Reading the interface of a minibinder for FliW

The target is flagellar assembly factor FliW from Leptospiraceae: MKTLATKAFGTIEIDSGAIYTFSDGLYGFAEETEFALLAGKSDSPFLWLQSTKDEHLAFILIDPRSLISDYTPKTLKSDLEALEIESVDDCRIFTIVTIPQNAPEEMTVNLQGPVLLNDKNRKGRQVISDDDRHGVRMPVLKLMEAGRADSGA

The starting design is a minibinder of 69 residues: RKRYADMTPEERAEYERLARLAREILRILREDIRESNGGSLSDEEADNIIFFDENDPFFANFLFFFLRQ

The two are predicted to dock like this:
């Protein structure tokens, strides 16, 4: 167990196995090389990626397969090598949600820049998916509605 | 951006459905934050954690980088 200071959740105790090393950080946050994956207490598809070094920096994550059931990032071989994996399916796959303050119903998910977590070596990496269907600002709520309609009324 | 008064009935129905779903998601996220902080976090502080602020330099560079790709 490790003690972690967070703005969102206060001071919490986490399993050291929830901590991942991002050797290249995240896009726009290259100096943030260590994050903890935090689940809320609710049974929801949202998780948090919390910087272990900056208590004020966290990202809201969603499992993209909860939105698009066959979502598979189309990554570079160098991304697979950096994570020490043979397939993206060797990782847990998450995507970052952005909720605009003035119009939360327009919240988006970045399907182009998924976060891959390798549980065997505790490496994390944000990769760029080379698939025209994977947009940066995809409408989360419309995707959720479409998934519900397809699975039955 | 279209104002509510200028929407068609179909656009208003979609807006209202999405707004309800957004409120439910926000309730869940705020509840997780409040439970973890024992209720000491202000509404403004919780919202600053949840919402993207396009004037916040931490988020402006991240989104700007992807939009430039």
């Amino acid at each position: 167990m490790k003690t972690l200071a967070t703005k969102a959740f206060g001071t919490i105790e986490i399993d050291s196995g929830a901590i991942y090393t991002f050797s290249d950080g995240l896009y726009g946050f290259a100096e943030e090389t260590e994050f903890a994956l935090l689940a809320g207490k609710s049974d929801s598809p949202f998780l948090w990626l919390q910087s272990t070094k900056d208590e004020h920096l966290a990202f809201i994550l969603i499992d993209p397969r909860s939105l698009i059931s066959d979502y598979t990032p189309k990554t570079l071989k160098s991304d697979l090598e950096a994570l020490e994996i043979e397939s993206v399916d060797d990782c847990r796959i998450f995507t970052i949600v952005t909720i605009p303050q003035n119009a939360p119903e327009e919240m988006t998910v970045n399907l182009q820049g998924p976060v891959l977590l390798n549980d065997k070596n505790r490496k994390g990496r944000q990769v760029i998916s080379d698939d025209d269907r994977h947009g940066v600002r995809m409408p989360v709520l419309k995707l959720m509605e479409a998934g519900r309609a397809d699975s039955g009324a | 951006r279209k104002r509510y008064a200028d929407m068609t009935p179909e656009e208003r129905a979609e807006y209202e459905r999405l707004a309800r779903l957004a409120r439910e998601i926000l309730r869940i996220l705020r509840e997780d934050i409040r439970e973890s902080n024992g209720g000491s976090l202000s509404d403004e502080e919780a919202d600053n954690i949840i919402f993207f602020d396009e004037n916040d330099p931490f988020f402006a560079n991240f989104l700007f980088f992807f939009l430039r790709q």

The binder's first helix runs from the target helix bearing L141 and E145, past P104 and F46, to the loop at A8 and F9. A binder loop lies beside target T98 and I99, and the third helix lies against target Y27 and F29.

All structures and binding outcomes here are computed, not measured. Each design is made from, and compared with, the best one so far, called the parent.

Design 1. I25L changes a first-helix residue that rests on target F46, M107 and M144. With this change, the binder is predicted to bind better. L25 keeps F46 and M107 and trades M144 for P45. Leucine is equally hydrophobic but branches farther from the backbone, which may suit both the helix and this patch. The change is carried forward.

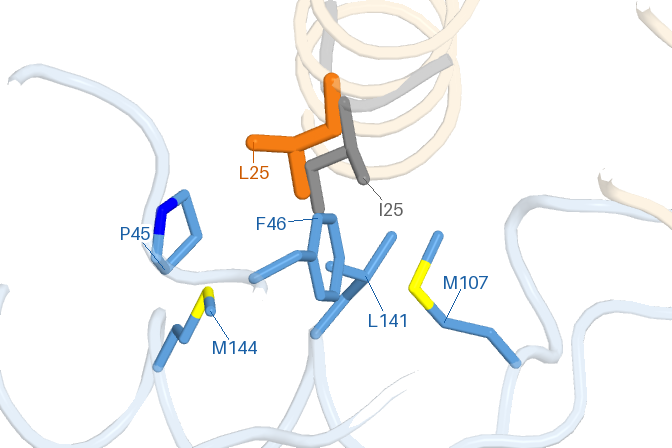
I25L near target P45, F46, M107 and M144, with the old side chain gray, the new one orange and target residues blue. The close-ups each come from a single predicted structure, whose polar contacts are dashed; only those that persist from model to model count as bonds in the text.

Design 2. I33V shortens a first-helix side chain that touches target A8. The prediction classes this mutant as affinity-reducing. V33 still touches A8 and also meets target W48, so the contacts do not explain the loss. The parent keeps I33.

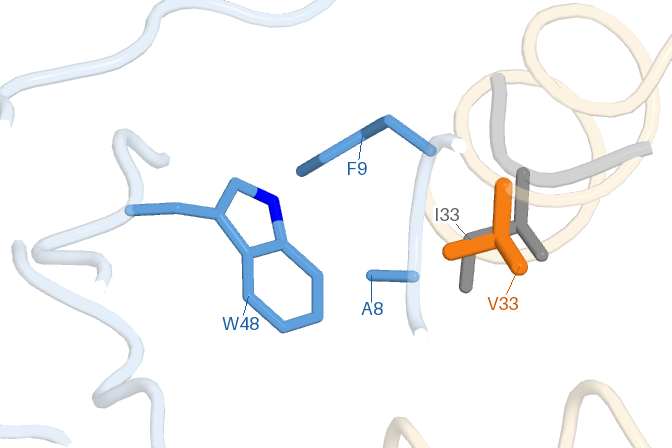
I33V near target A8, F9 and W48.

Design 3. N61D puts a negative charge in the third helix, where asparagine lies against target G28. The predicted effect on binding, judged against the parent, is a reduction. D61 makes no lasting contact with the target. A carboxylate cannot donate hydrogen bonds as an amide can, and may be a poor neighbor for the glycine backbone. N61 stays.

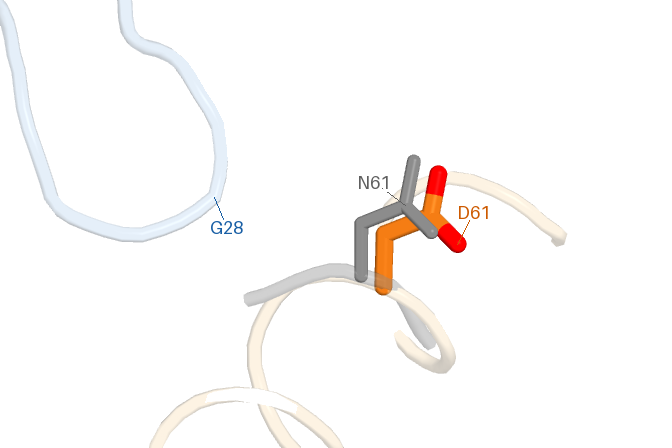
N61D near target G28.

Design 4. F51S replaces a ring in the binder's loop, packed against target I99 and Q101, with a small polar group. The binder ends up binding far worse in the model. Its placement becomes too uncertain to read new contacts from. Serine presumably cannot cover the surface the ring did, and the change is dropped.

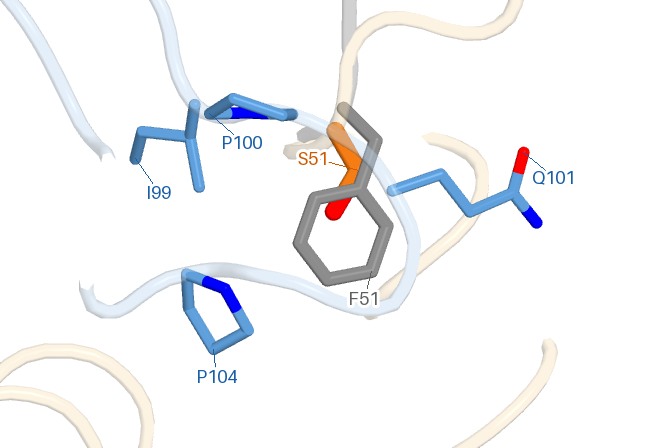
F51S near target I99, P100, Q101 and P104.

Design 5. F62Y adds a hydroxyl to a third-helix ring that sits on target I96. This mutant is predicted to be affinity-enhancing. Y62 keeps the I96 contact and forms a hydrogen bond with target N110. The likely benefit is a polar interaction gained without giving up the ring's packing. This design becomes the parent.

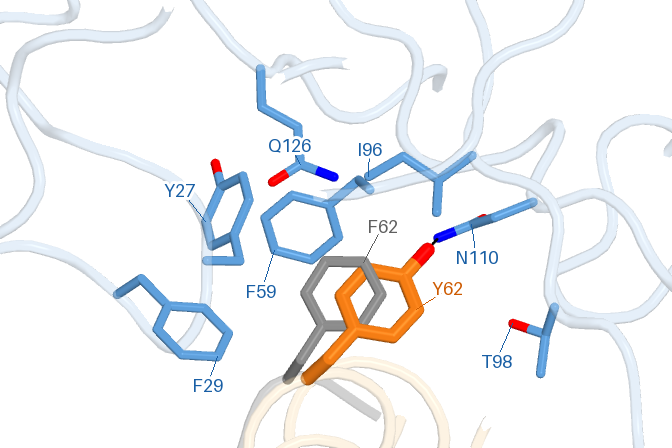
F62Y among target Y27, F29, I96 and N110.

Design 6. I28Q makes a first-helix residue polar where it touches target S44. The effect on predicted binding is about neutral. Q28 touches S44 too, and binder D32 gains a hydrogen bond to the target K41 backbone, while binder I49 loses one to target K7. Lying beside a serine, this position seems not to require a hydrophobic group. The parent retains I28.

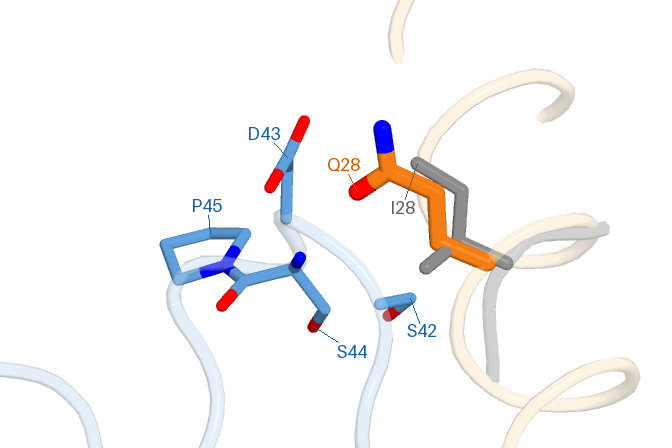
I28Q near target S42, D43, S44 and P45.

Design 7. N61Y puts a large ring in place of the asparagine, which in the current parent both touches target G28 and hydrogen-bonds to its backbone. Here the binder is expected to bind worse. Y61 still touches G28, but the hydrogen bond is gone. Together with N61D, this suggests that the small neutral amide suits the backbone here in a way that neither acid nor ring does. N61 remains.

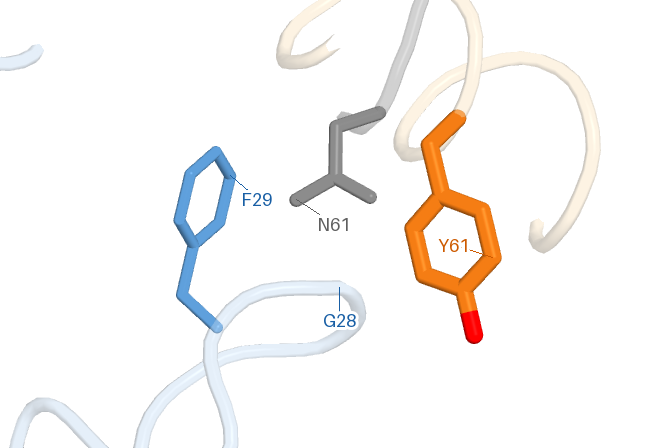
N61Y near target G28 and F29.

Design 8. L29A trims a first-helix leucine that leans on target F46. The model classes the mutant as strongly affinity-reducing. A29 has no persistent target contact, and binder I49 loses its backbone hydrogen bond to target K7. A methyl group is probably too short to reach F46, leaving a gap in the hydrophobic interface. L29 is kept.

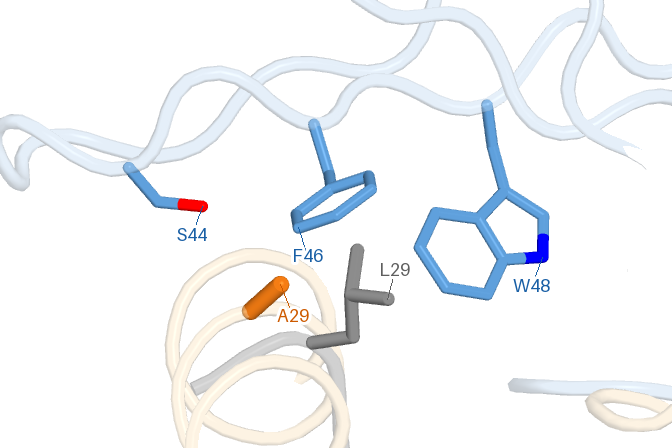
L29A near target S44, F46 and W48, with the old binder laid onto the new pose.

Design 9. R68N removes a positive charge near the end of the third helix, at a residue with no consistent target contact. The computed effect on binding is an improvement. N68 has no consistent contact either, and binder F65 loses its contact with target I128, so the contacts offer no explanation for the gain. N68 joins the parent.

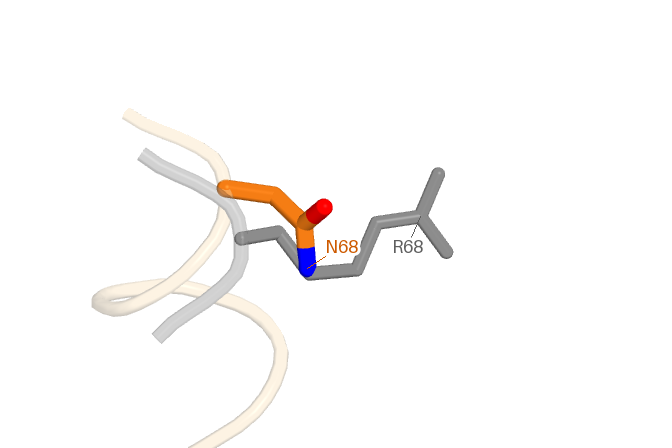
R68N, with no target residue close enough to be drawn.

Design 10. F66N swaps a ring for a small amide in the third helix, where F66 nestles among target Y27, Q112, G113, Q126, I128 and V136. The binder comes out binding worse in the prediction. N66 hydrogen-bonds to the Y27 backbone and to Q126, and its own backbone bonds to target N110. These bonds apparently do not repay the lost packing, perhaps because polar groups must shed water to form them. F66 stays.

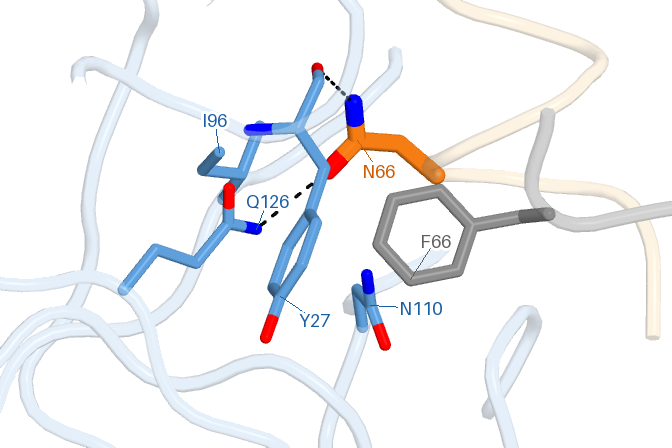
F66N near target Y27, I96, N110 and Q126, with the old binder laid onto the new pose.

Design 11. F51W enlarges the loop ring that contacts target I99 and Q101. The mutant is predicted to reduce affinity sharply. W51 retains Q101 but loses I99. Since serine also does poorly, the site probably asks for a particular shape, and extra hydrophobic area is no substitute. The change is discarded.

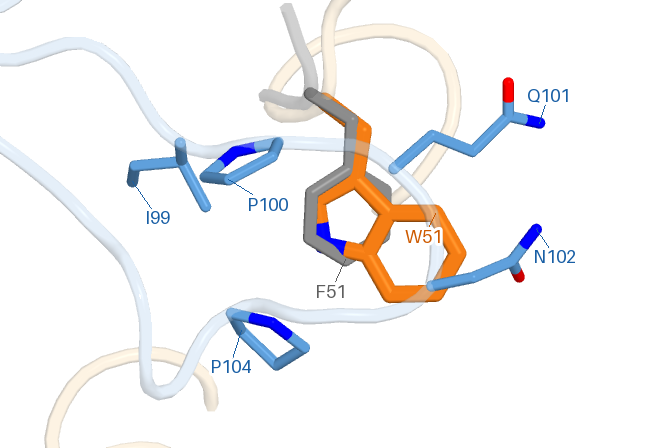
F51W near target I99, Q101, N102 and P104.

Design 12. F51I and Y62F come together. The first replaces the ring on target I99 and Q101 with a branched aliphatic group; the second removes the hydroxyl from the residue that touches target I96 and bonds to N110. Their predicted effect on binding is a large reduction. The model cannot place the binder reliably. Y62F undoes an earlier gain and position 51 has been sensitive, so both may contribute, but their shares cannot be separated. Neither is kept.

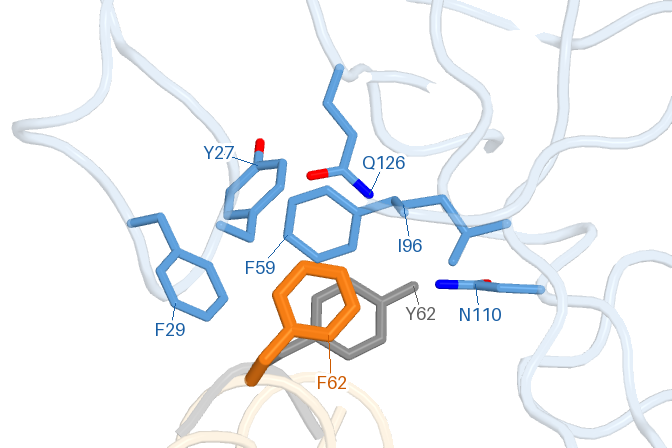
Y62F among target Y27, F29, I96 and N110.

Design 13. N37R and F58K add positive charge at separate sites. N37, in the first helix, hydrogen-bonds to the target A8 backbone, while F58, in the loop, lies on target F29, H56 and L57. With this pair, the binder is predicted to bind better. R37 bonds to the backbones of target K7 and A8 and rests on F9. K58 keeps F29 and forms a salt bridge with target D54, while binder F59 gains contact with target F29 and L57. Both new side chains offer a long carbon stalk for packing and a charged tip for polar partners, so either could account for the gain. Both are carried forward.

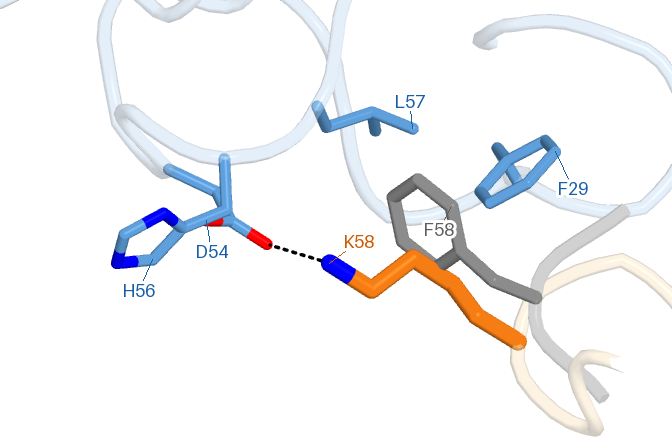
F58K near target F29, D54, H56 and L57.

Design 14. F51R puts a long, charged side chain in place of the ring on target I99 and Q101. The computed classification is affinity-reducing. R51 touches Q101 but not I99, and the salt bridge from binder E54 to target R137 disappears. As with tryptophan, reaching Q101 seems insufficient without the fit against I99. F51 remains.

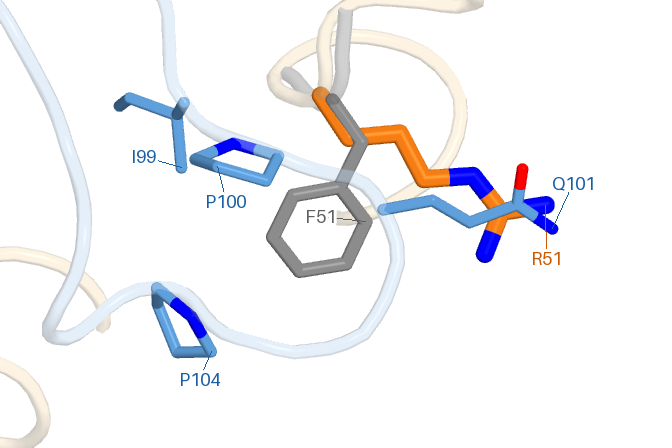
F51R near target I99, P100, Q101 and P104.

Design 15. E14Q and F52A are made together. E14, in the first helix, only grazes target K142, whereas F52, in the loop, packs against target T98 and shares a backbone hydrogen bond with I99. The effect on modelled binding is a large reduction. Q14 remains marginal, and A52 keeps the backbone bond but loses T98. Binder E54 also loses target R137, and binder F59 loses target F29 and L57. The missing ring is the likelier cause, though neither change is tested alone. Both are dropped.

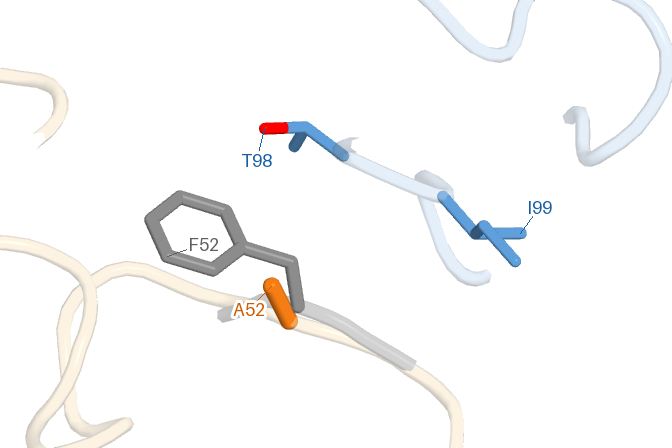
F52A near target T98 and I99.

Design 16. R37E reverses the charge of the residue that bonds to the target K7 and A8 backbones and lies on F9. The binder ends up with far worse predicted binding. E37 merely brushes target A8, F9 and G10, and binder S36 and I49 lose their hydrogen bonds to the same loop. Arginine and the original asparagine can both donate hydrogen bonds to backbone carbonyls; glutamate cannot, which probably loosens this end of the interface. R37 stays.

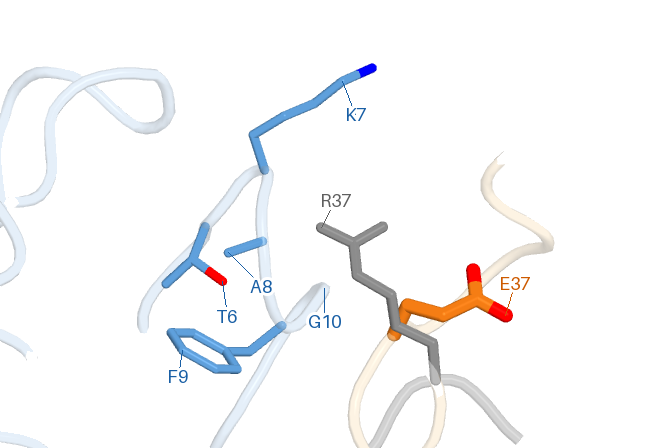
R37E beside target K7, A8, F9 and G10.

Design 17. Y15K replaces a first-helix tyrosine that both packs against and hydrogen-bonds to target E105. This mutant is predicted to be roughly affinity-neutral. K15 forms a salt bridge with E105, apparently an even trade for the tyrosine's interactions. The parent keeps Y15.

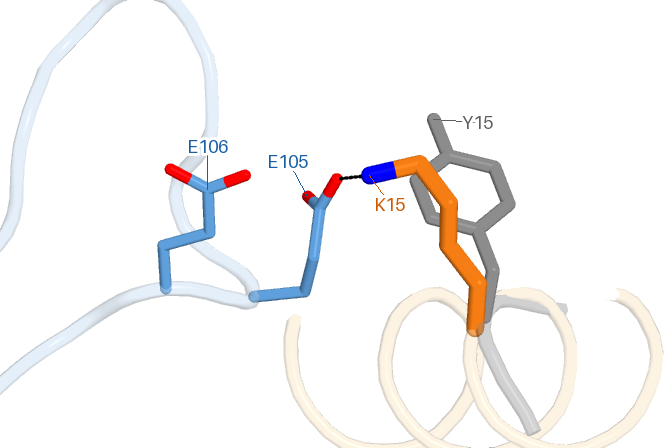
Y15K near target E105 and E106.

Design 18. A22I enlarges a small first-helix residue that sits against target P104 and E105. Against the parent, the predicted effect on binding is a reduction. I22 reaches target M107, L141 and M144 but loses P104. Nearby, binder Y15 stops packing on target E105, L18 loses target K142, and R17 loses its salt bridge to target E145. The added bulk probably shifts the helix, costing more than it gains. A22 is retained.

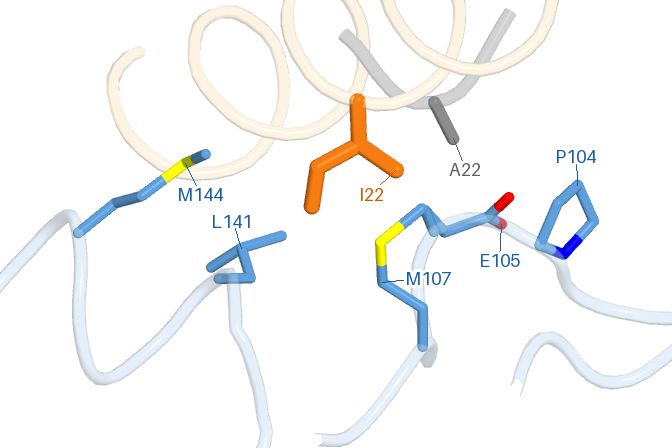
A22I near target P104, E105, M107, L141 and M144.

The best design overall is design 13, which carries I25L, N37R, F58K, F62Y and R68N. It is predicted to bind far better than the start, and its interface is modelled with confidence.

Its sequence is: RKRYADMTPEERAEYERLARLARELLRILREDIRESRGGSLSDEEADNIIFFDENDPKFANYLFFFLNQ

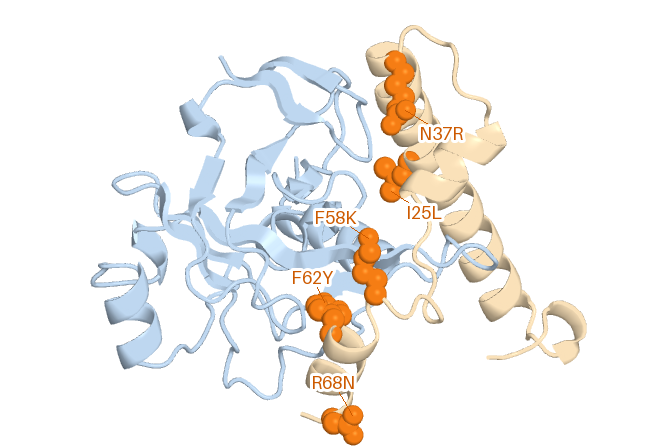
The final complex, with the target pale blue, the binder pale orange and the side chains that differ from the start as orange spheres.

For this target, the predictions favor a hydrophobic interface fitted closely by shape. The binder's first helix does well with leucines at 25 and 29 against target F46, isoleucine at 33, and a small residue at 22 beside target P104. Phenylalanine is preferred at binder 51 against target I99, at 66 among target Y27, I128 and V136, and probably at 52 on target T98.

Polar groups are favored where they meet a partner while preserving packing: binder Y62 with target N110, N61 with the target G28 backbone, and the jointly introduced R37 and K58 with the target K7–F9 loop and D54. Binder positions 15 and 28 tolerate lysine and glutamine respectively, and asparagine is preferred to arginine at 68 for reasons the contacts do not show.

The predictions argue against acids at binder 37 and 61, extra bulk at 22 and 61, shortening 29 or 33, replacing F51, and trading the ring at 66 for hydrogen bonds.